# An antibody Fv against a Kordiimonas helix-turn-helix protein

The starting design is an antibody Fv that sits against helices and adjoining loops of its target, a helix-turn-helix domain-containing protein from Kordiimonas sp. It makes contact mainly through CDR-H3, with CDR-H1 and the CDR-L2 region alongside. All structures and binding effects here come from computation, not experiment.

Target: MDNLKRTIGQRVKLLRSARHLSQEQLAEEIGRGISSISKLERGIMMPGIDTLVLLAGALNCSLDDFVRPLEDTAMKAKGRGERAHLDQEAWAVLANLDNVELKAVISTARAISDLHKSRS

Starting design: VH: QVQLVESGGGVVQPGRSLRLSCAASGFNIPYHVLHWVRQAPGKGLEWVALIKQDASEKYYADSVKGRFTISRDNSKNTVYLQVNTLRAEDTALYYCARQLLRDDPPNVIILKYWGQGTLVTVSS VL: QSVLTQPPSVSAAPGQMVTISCSGSSSNFEKNLFSWYQHLPGTAPKLLIYDNNKRVSGIPDRFSGSKSGTSVTLGITGLQTGDEADYYCGTADSSLQRMVFGGGTKLTVL

Co-folded model of the target and the binder:
Amino acid sequence: MDNLKRTIGQRVKLLRSARHLSQEQLAEEIGRGISSISKLERGIMMPGIDTLVLLAGALNCSLDDFVRPLEDTAMKAKGRGERAHLDQEAWAVLANLDNVELKAVISTARAISDLHKSRS
Amino acid sequence: QVQLVESGGGVVQPGRSLRLSCAASGFNIPYHVLHWVRQAPGKGLEWVALIKQDASEKYYADSVKGRFTISRDNSKNTVYLQVNTLRAEDTALYYCARQLLRDDPPNVIILKYWGQGTLVTVSS
Amino acid sequence: QSVLTQPPSVSAAPGQMVTISCSGSSSNFEKNLFSWYQHLPGTAPKLLIYDNNKRVSGIPDRFSGSKSGTSVTLGITGLQTGDEADYYCGTADSSLQRMVFGGGTKLTVL
Repeated sequence: MDNLKRTIGQRVKLLRSARHLSQEQLAEEIGRGISSISKLERGIMMPGIDTLVLLAGALNCSLDDFVRPLEDTAMKAKGRGERAHLDQEAWAVLANLDNVELKAVISTARAISDLHKSRS
Repeated sequence: QVQLVESGGGVVQPGRSLRLSCAASGFNIPYHVLHWVRQAPGKGLEWVALIKQDASEKYYADSVKGRFTISRDNSKNTVYLQVNTLRAEDTALYYCARQLLRDDPPNVIILKYWGQGTLVTVSS
Repeated sequence: QSVLTQPPSVSAAPGQMVTISCSGSSSNFEKNLFSWYQHLPGTAPKLLIYDNNKRVSGIPDRFSGSKSGTSVTLGITGLQTGDEADYYCGTADSSLQRMVFGGGTKLTVL
């Protein structure tokens, strides 16, 4: 529990700072107190699931992003920012396709994957 | 940074239709409540419609109910307002706006982010 | 239909103070949370105050809001010529699923 509070707090601070938001601005975005955001970021208070959902919307991320260990952050953050955007864009595009269209996309993606494996 | 850009306005004859677009960036529209608000020449702001995170939940002002339809396309991160059977009184600058997140959104509506608007002129 | 009534206009000299009232037509507004918007011609509306009295980050503290019953008030002190604009109150309607704006108040700084 204490490790999880610390992880969530550090993740929230990282994501907020990346978006150039003050704690006041983040509190404003989700209808919480500034003190609550400060305590949460310092790992003193465990946020409720309701607060995490609001934070995910405000910080344009998933709930999963709050619980990943920070030890991989430097390496993952450099590559993950662009990869996370591409993943989101791919899911948004795929969500609007019918089954015939989606099968065509999967076939193309499989061909690219097979080509990549033949190079290794 | 949150940005909203409206388009699709123009000059049309009464009885015709237009589709207005609100292209969003800096956030994903399925996680937010989006609104259309209009201002007729010399008049105040009038709320028109909203679409909630659950896209099946849509609400309209009485003045446009049955003629206007709000919708969205997640792959284009865009909200639409289909404006049908246009009347002279629908002439207005149409704004797109994003509501702040709240635990109990039916009780609290706060429009912090706005586009610059798209002009619809209905004239014969 | 729920109605929010504002005076059509207010005016004062630079450096002075004004208040802009917004009165709900129904007791249903007594528990509502109100917001205030500034609208300069040629620009998008701008949120000033939310939750009756909370100032948006970056808005000067000379802007303030208060609520008593079904009425809310926007206060502006130290008036500047750049404050010349239309001001709107807004809240959820009686269904709590739709929004309503007041008719707007034109502020003139002279």

Binder residues are marked HC (heavy chain) or LC (light chain), and unmarked residues belong to the target. Numbering is sequential along each chain and follows no antibody scheme.

The target's Glu28 and Glu29 lie at the center of the site, met by HC Arg98, HC Lys112 and their neighbors. HC Leu101 rests on a nearby helix, while CDR-H1 hydrogen-bonds to Arg19, Gly57 and Asn60. Each variant is made from the best design so far and compared with it.

## CDR-H3 over the glutamates

What happens with HC L100M + HC Y113K? Both original residues lie against Glu29, and the tyrosine also hydrogen-bonds to it. Predicted affinity falls. The model cannot place this variant reliably, so its contacts are unknown. Lysine might seem suited to a glutamate, but it lacks the ring that covered Glu29. Either mutation could be responsible.

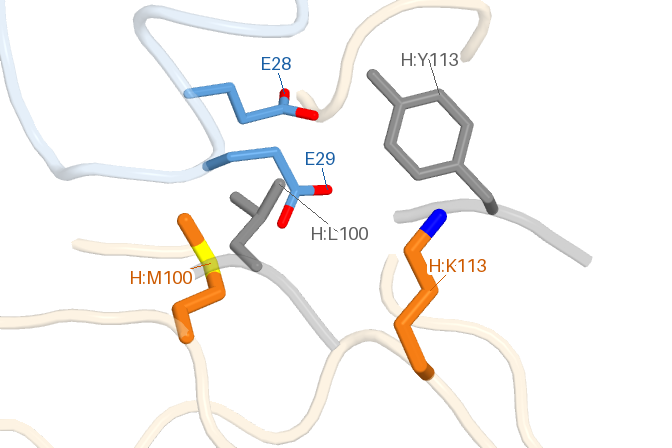
HC L100M + HC Y113K beside Glu28 and Glu29, with old side chains gray, new ones orange and target residues blue. Throughout, dashed lines are the polar contacts of just the one model drawn; the discussion ignores those that don't recur across predictions.

How does HC L101K + HC K112H fare? The leucine makes a backbone-to-backbone hydrogen bond with Glu29 and nestles against Leu54, Gly57 and Ala58, while the lysine forms salt bridges with Glu28 and Glu29. The pair is predicted to be strongly deleterious, and no dependable pose emerges. One mutation brings charge to a nonpolar patch, and the other replaces a charged partner of the glutamates with a shorter, mostly neutral one. Both are plausible causes.

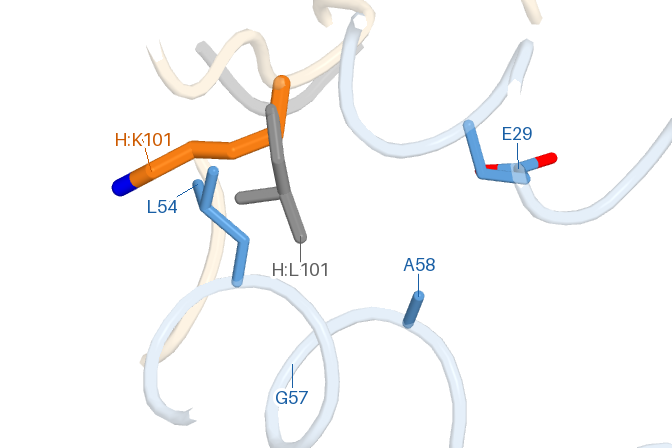
HC L101K, laid onto the earlier design's pose, with Glu29, Leu54, Gly57 and Ala58.

## The CDR-L2 edge

What does LC S57Y do, at a serine whose backbone hydrogen-bonds to Glu28? It is predicted to be beneficial and is carried forward. The backbone bond survives, and the tyrosine lies against Glu24 and Gln25. Its ring probably covers the aliphatic parts of these polar side chains more fully than serine can.

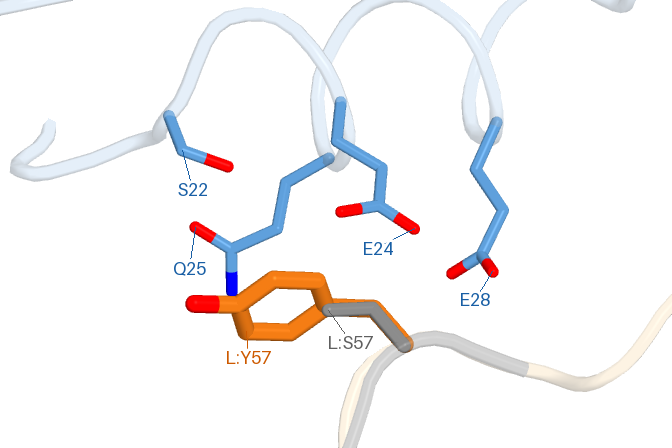
LC S57Y with Ser22, Glu24, Gln25 and Glu28, the old binder laid onto the new pose.

What about LC Y50W + LC R55N? This framework tyrosine rests against Glu28, which the arginine only grazes. The variant is less likely to bind, by the model. Tryptophan keeps the Glu28 contact and reaches Gly31, while asparagine remains marginal. The contacts do not explain the decline, though losing a positive charge near an acidic surface may contribute.

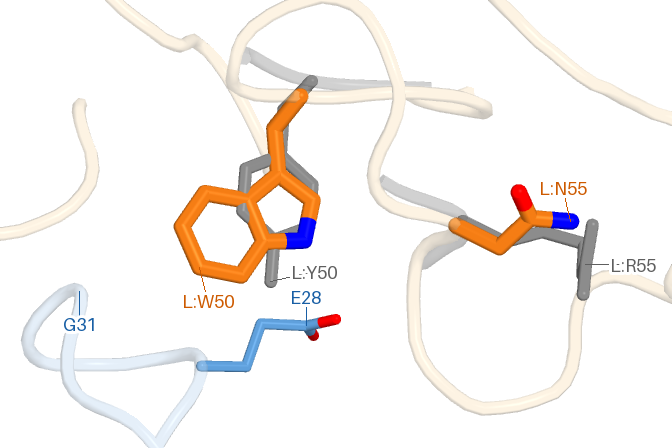
LC Y50W + LC R55N near Glu28 and Gly31.

## The Leu54 patch and the glutamates' flanks

How does the site respond to HC L101V, which shortens the leucine lying on Leu54, Gly57 and Ala58? Predicted affinity drops. Valine still touches all three and adds contact with Glu29, but the pose shifts. HC Arg102 gains contact with Ile30, while HC Asp103 loses its salt bridge to Arg32. HC Lys112 loses its bridge to Glu29, and HC Tyr113 stops lying against that residue. The shorter, branched side chain may reach the patch only by displacing its neighbors.

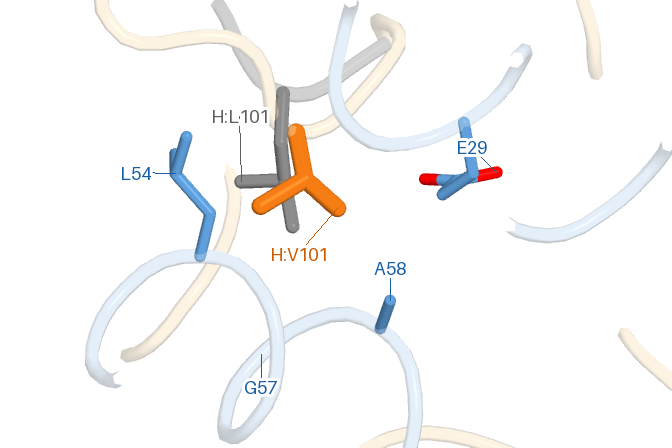
HC L101V with Glu29, Leu54, Gly57 and Ala58, the old binder laid onto the new pose.

What follows from HC R98L + LC Y57A? The arginine forms a salt bridge with Glu29, and the tyrosine covers Glu24 and Gln25. The combination is predicted to be very harmful, and the model finds no trustworthy placement. Leucine cannot pair with a charge and alanine has little reach, so two separate supports are probably lost at once.

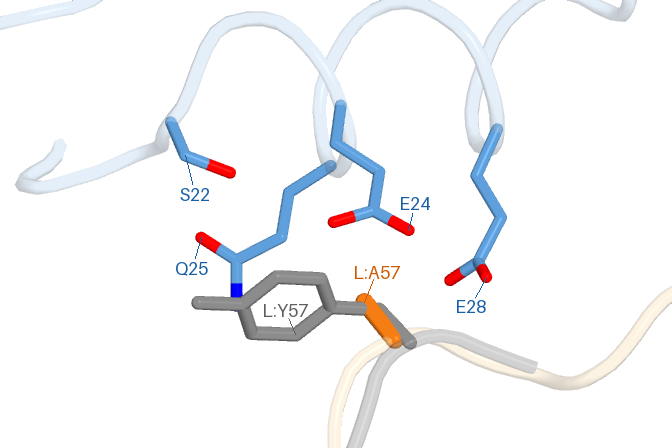
LC Y57A beside Ser22, Glu24, Gln25 and Glu28.

What does HC L101K do alone, replacing the leucine on the Leu54 patch? Predicted affinity falls sharply, and the pose is again uncertain. This mutation is therefore damaging even with HC Lys112 intact. The likely reason is that lysine must shed water from its charged tip to sit on a nonpolar surface.

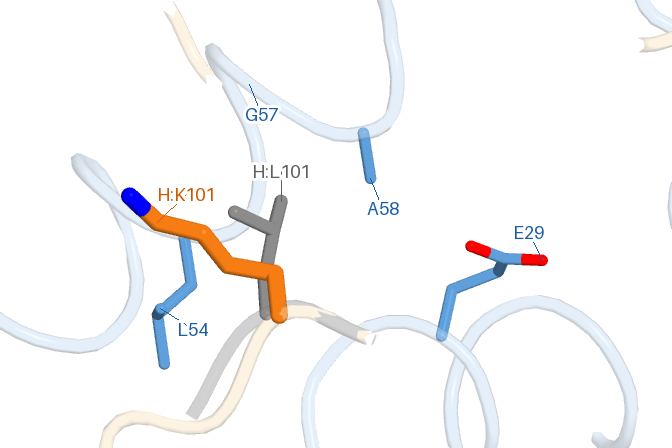
HC L101K alone, laid onto the earlier design's pose, with Glu29, Leu54, Gly57 and Ala58.

## The light chain loops and CDR-H1

What comes of LC V56A + LC M99A? The valine only brushes Glu28, and the methionine, in CDR-L3, has no lasting contact with the target. The pair is predicted to be helpful, and both mutations are kept. Neither alanine makes a new contact. Elsewhere, HC Leu100 now touches Glu28 and HC Lys112 loses its bridge to Glu29. The loops may settle differently, but the contacts give no clear explanation or way to divide the credit.

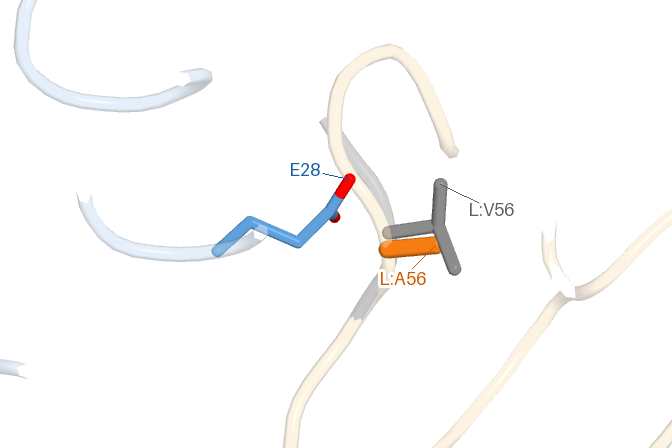
LC V56A next to Glu28.

Where does HC H32Y + LC Y57S lead? The histidine hydrogen-bonds to the backbone of Gly57, and the tyrosine lies on Glu24 and Gln25. The variant is inferior by the score. HC Tyr32 preserves the Gly57 bond. LC Ser57 touches Glu24 and adds a hydrogen bond to Glu28 but misses Gln25, and HC Tyr113 loses its bond to Glu29. The missing LC ring is a reasonable suspect, although the HC mutation may also matter.

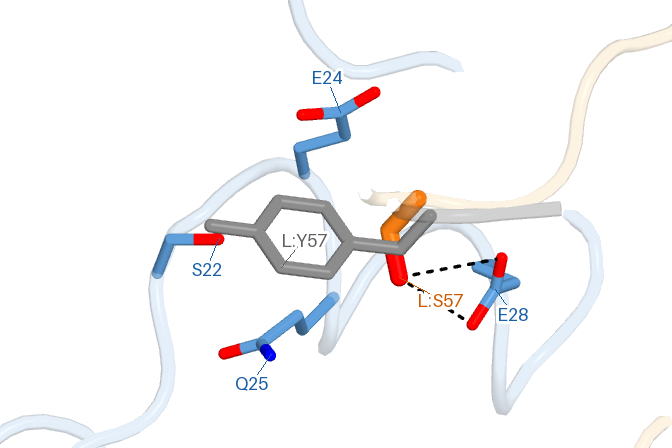
LC Y57S with Ser22, Glu24, Gln25 and Glu28.

What is the effect of HC R98M + LC Y50M, replacing the arginine paired with Glu29 and the tyrosine against Glu28? The variant is much less likely to bind, by the model. LC Met50 still touches Glu28, but HC Met98 makes no stable contact, and HC Leu100 leaves Glu28. In exchange, HC Lys112 regains Glu29 and HC Tyr31 hydrogen-bonds to the backbone of Cys61. These gains apparently cannot offset the lost arginine bridge, the lost ring, or both.

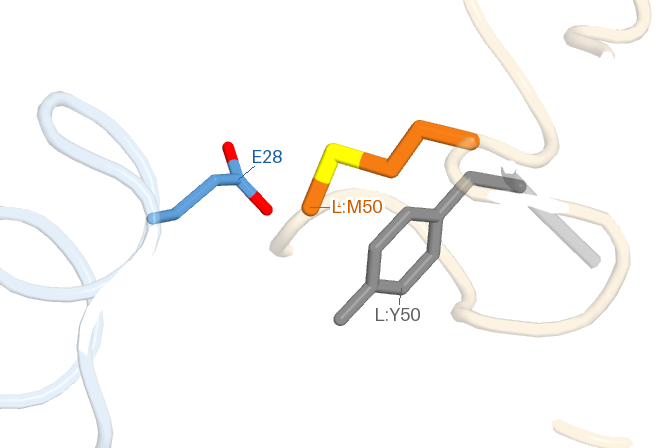
LC Y50M beside Glu28.

What if two positions revert, with LC A56V + LC Y57S? The alanine scarcely meets Glu28, while the tyrosine spans Glu24 and Gln25. Predicted affinity declines steeply. Valine stays peripheral, and serine retains Glu24 and the backbone bond to Glu28 but loses Gln25. This fits a preference for the ring, though so small a change in contacts does not account for the size of the drop.

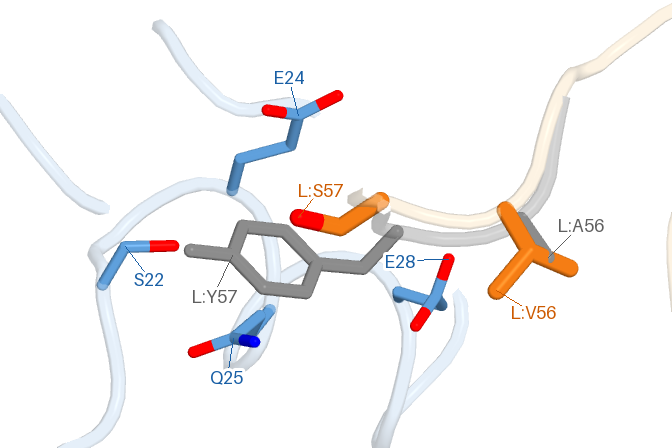
LC A56V + LC Y57S with Ser22, Glu24, Gln25 and Glu28, the old binder laid onto the new pose.

How does HC H32V + LC Y57S compare, replacing the histidine bonded to Gly57 and the tyrosine over Glu24 and Gln25? It is predicted to be deleterious. Valine has no side-chain donor and loses steady contact with the target. Serine hydrogen-bonds to Glu28 but no longer covers Glu24 or Gln25. Either loss could explain the result.

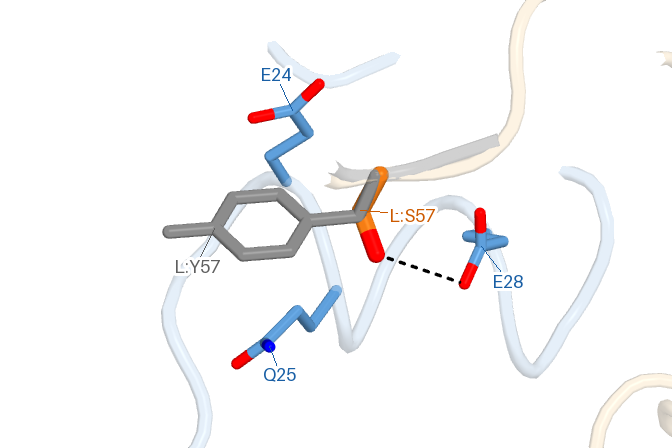
LC Y57S with Glu24, Gln25 and Glu28, the old binder laid onto the new pose.

## The heavy chain's periphery and the center of the site

What happens with HC E57N + HC N107H, at CDR-H2 and CDR-H3 positions that have no persistent target contact? Predicted affinity rises, and both mutations are carried forward. The new residues also stay clear of the target, but HC Leu101 now presses against Glu29. Removing a negative charge may suit this acidic site, or CDR-H3 may be better shaped. The contacts cannot decide between these ideas.

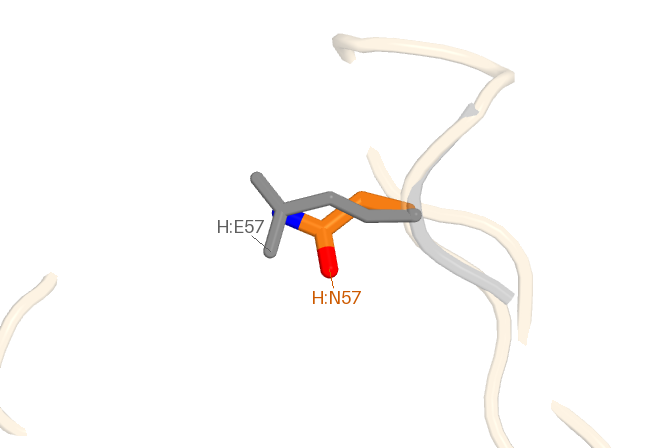
HC E57N, with the old binder laid onto the new pose and no target residue near enough to draw.

What results from HC R98E + LC Y57N, at the arginine bridging to Glu29 and the tyrosine covering Glu24 and Gln25? The pair is predicted to be severely harmful, and its placement is unreliable. Glutamate would probably repel Glu29, and asparagine lacks the ring's broad surface, though their effects cannot be separated.

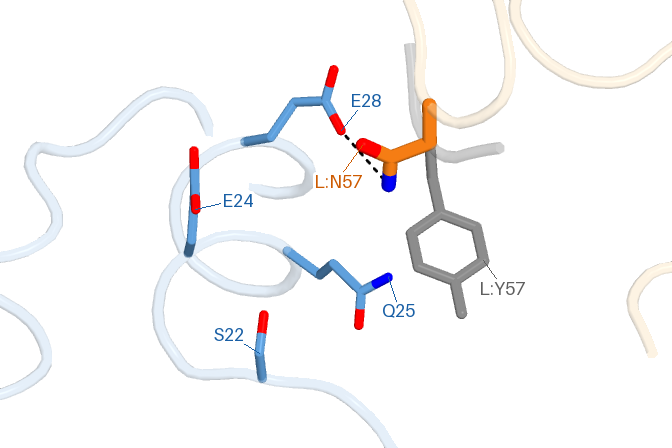
LC Y57N beside Ser22, Glu24, Gln25 and Glu28.

## What this target wants

The best design overall carries HC E57N + HC N107H + LC V56A + LC S57Y + LC M99A. It is predicted to bind far better than the start, with a confidently modelled interface.

Final design: VH: QVQLVESGGGVVQPGRSLRLSCAASGFNIPYHVLHWVRQAPGKGLEWVALIKQDASNKYYADSVKGRFTISRDNSKNTVYLQVNTLRAEDTALYYCARQLLRDDPPHVIILKYWGQGTLVTVSS VL: QSVLTQPPSVSAAPGQMVTISCSGSSSNFEKNLFSWYQHLPGTAPKLLIYDNNKRAYGIPDRFSGSKSGTSVTLGITGLQTGDEADYYCGTADSSLQRAVFGGGTKLTVL

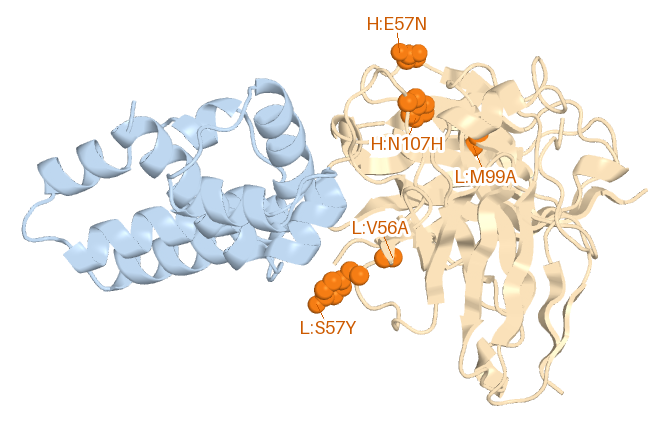
The final complex, with the target pale blue, the binder pale orange and side chains that differ from the start as orange spheres.

The predictions favor meeting Glu28 and Glu29 with both positive charge and close packing. HC Arg98 pairs with Glu29 and HC Lys112 with Glu28, supported by HC Leu100, HC Tyr113 and LC Tyr50. Every variant replacing HC Arg98 is predicted to be far worse, although each also carries a second mutation.

The clearest preferences come from single mutations. HC position 101 favors leucine on Leu54, Gly57 and Ala58, with valine predicted to be harmful and lysine much more so. LC position 57 favors tyrosine over serine, probably because the ring covers Glu24 and Gln25. Around them, the final model retains CDR-H1's hydrogen bonds, including that from HC His32 to Gly57, and the bridge from HC Asp103 to Arg32.

The predictions argue against charge on the nonpolar patch, neutral or acidic replacements for HC Arg98, and small side chains at LC position 57. Positions with little direct contact are also worth exploring, since two such pairs improve predicted binding for reasons that remain uncertain.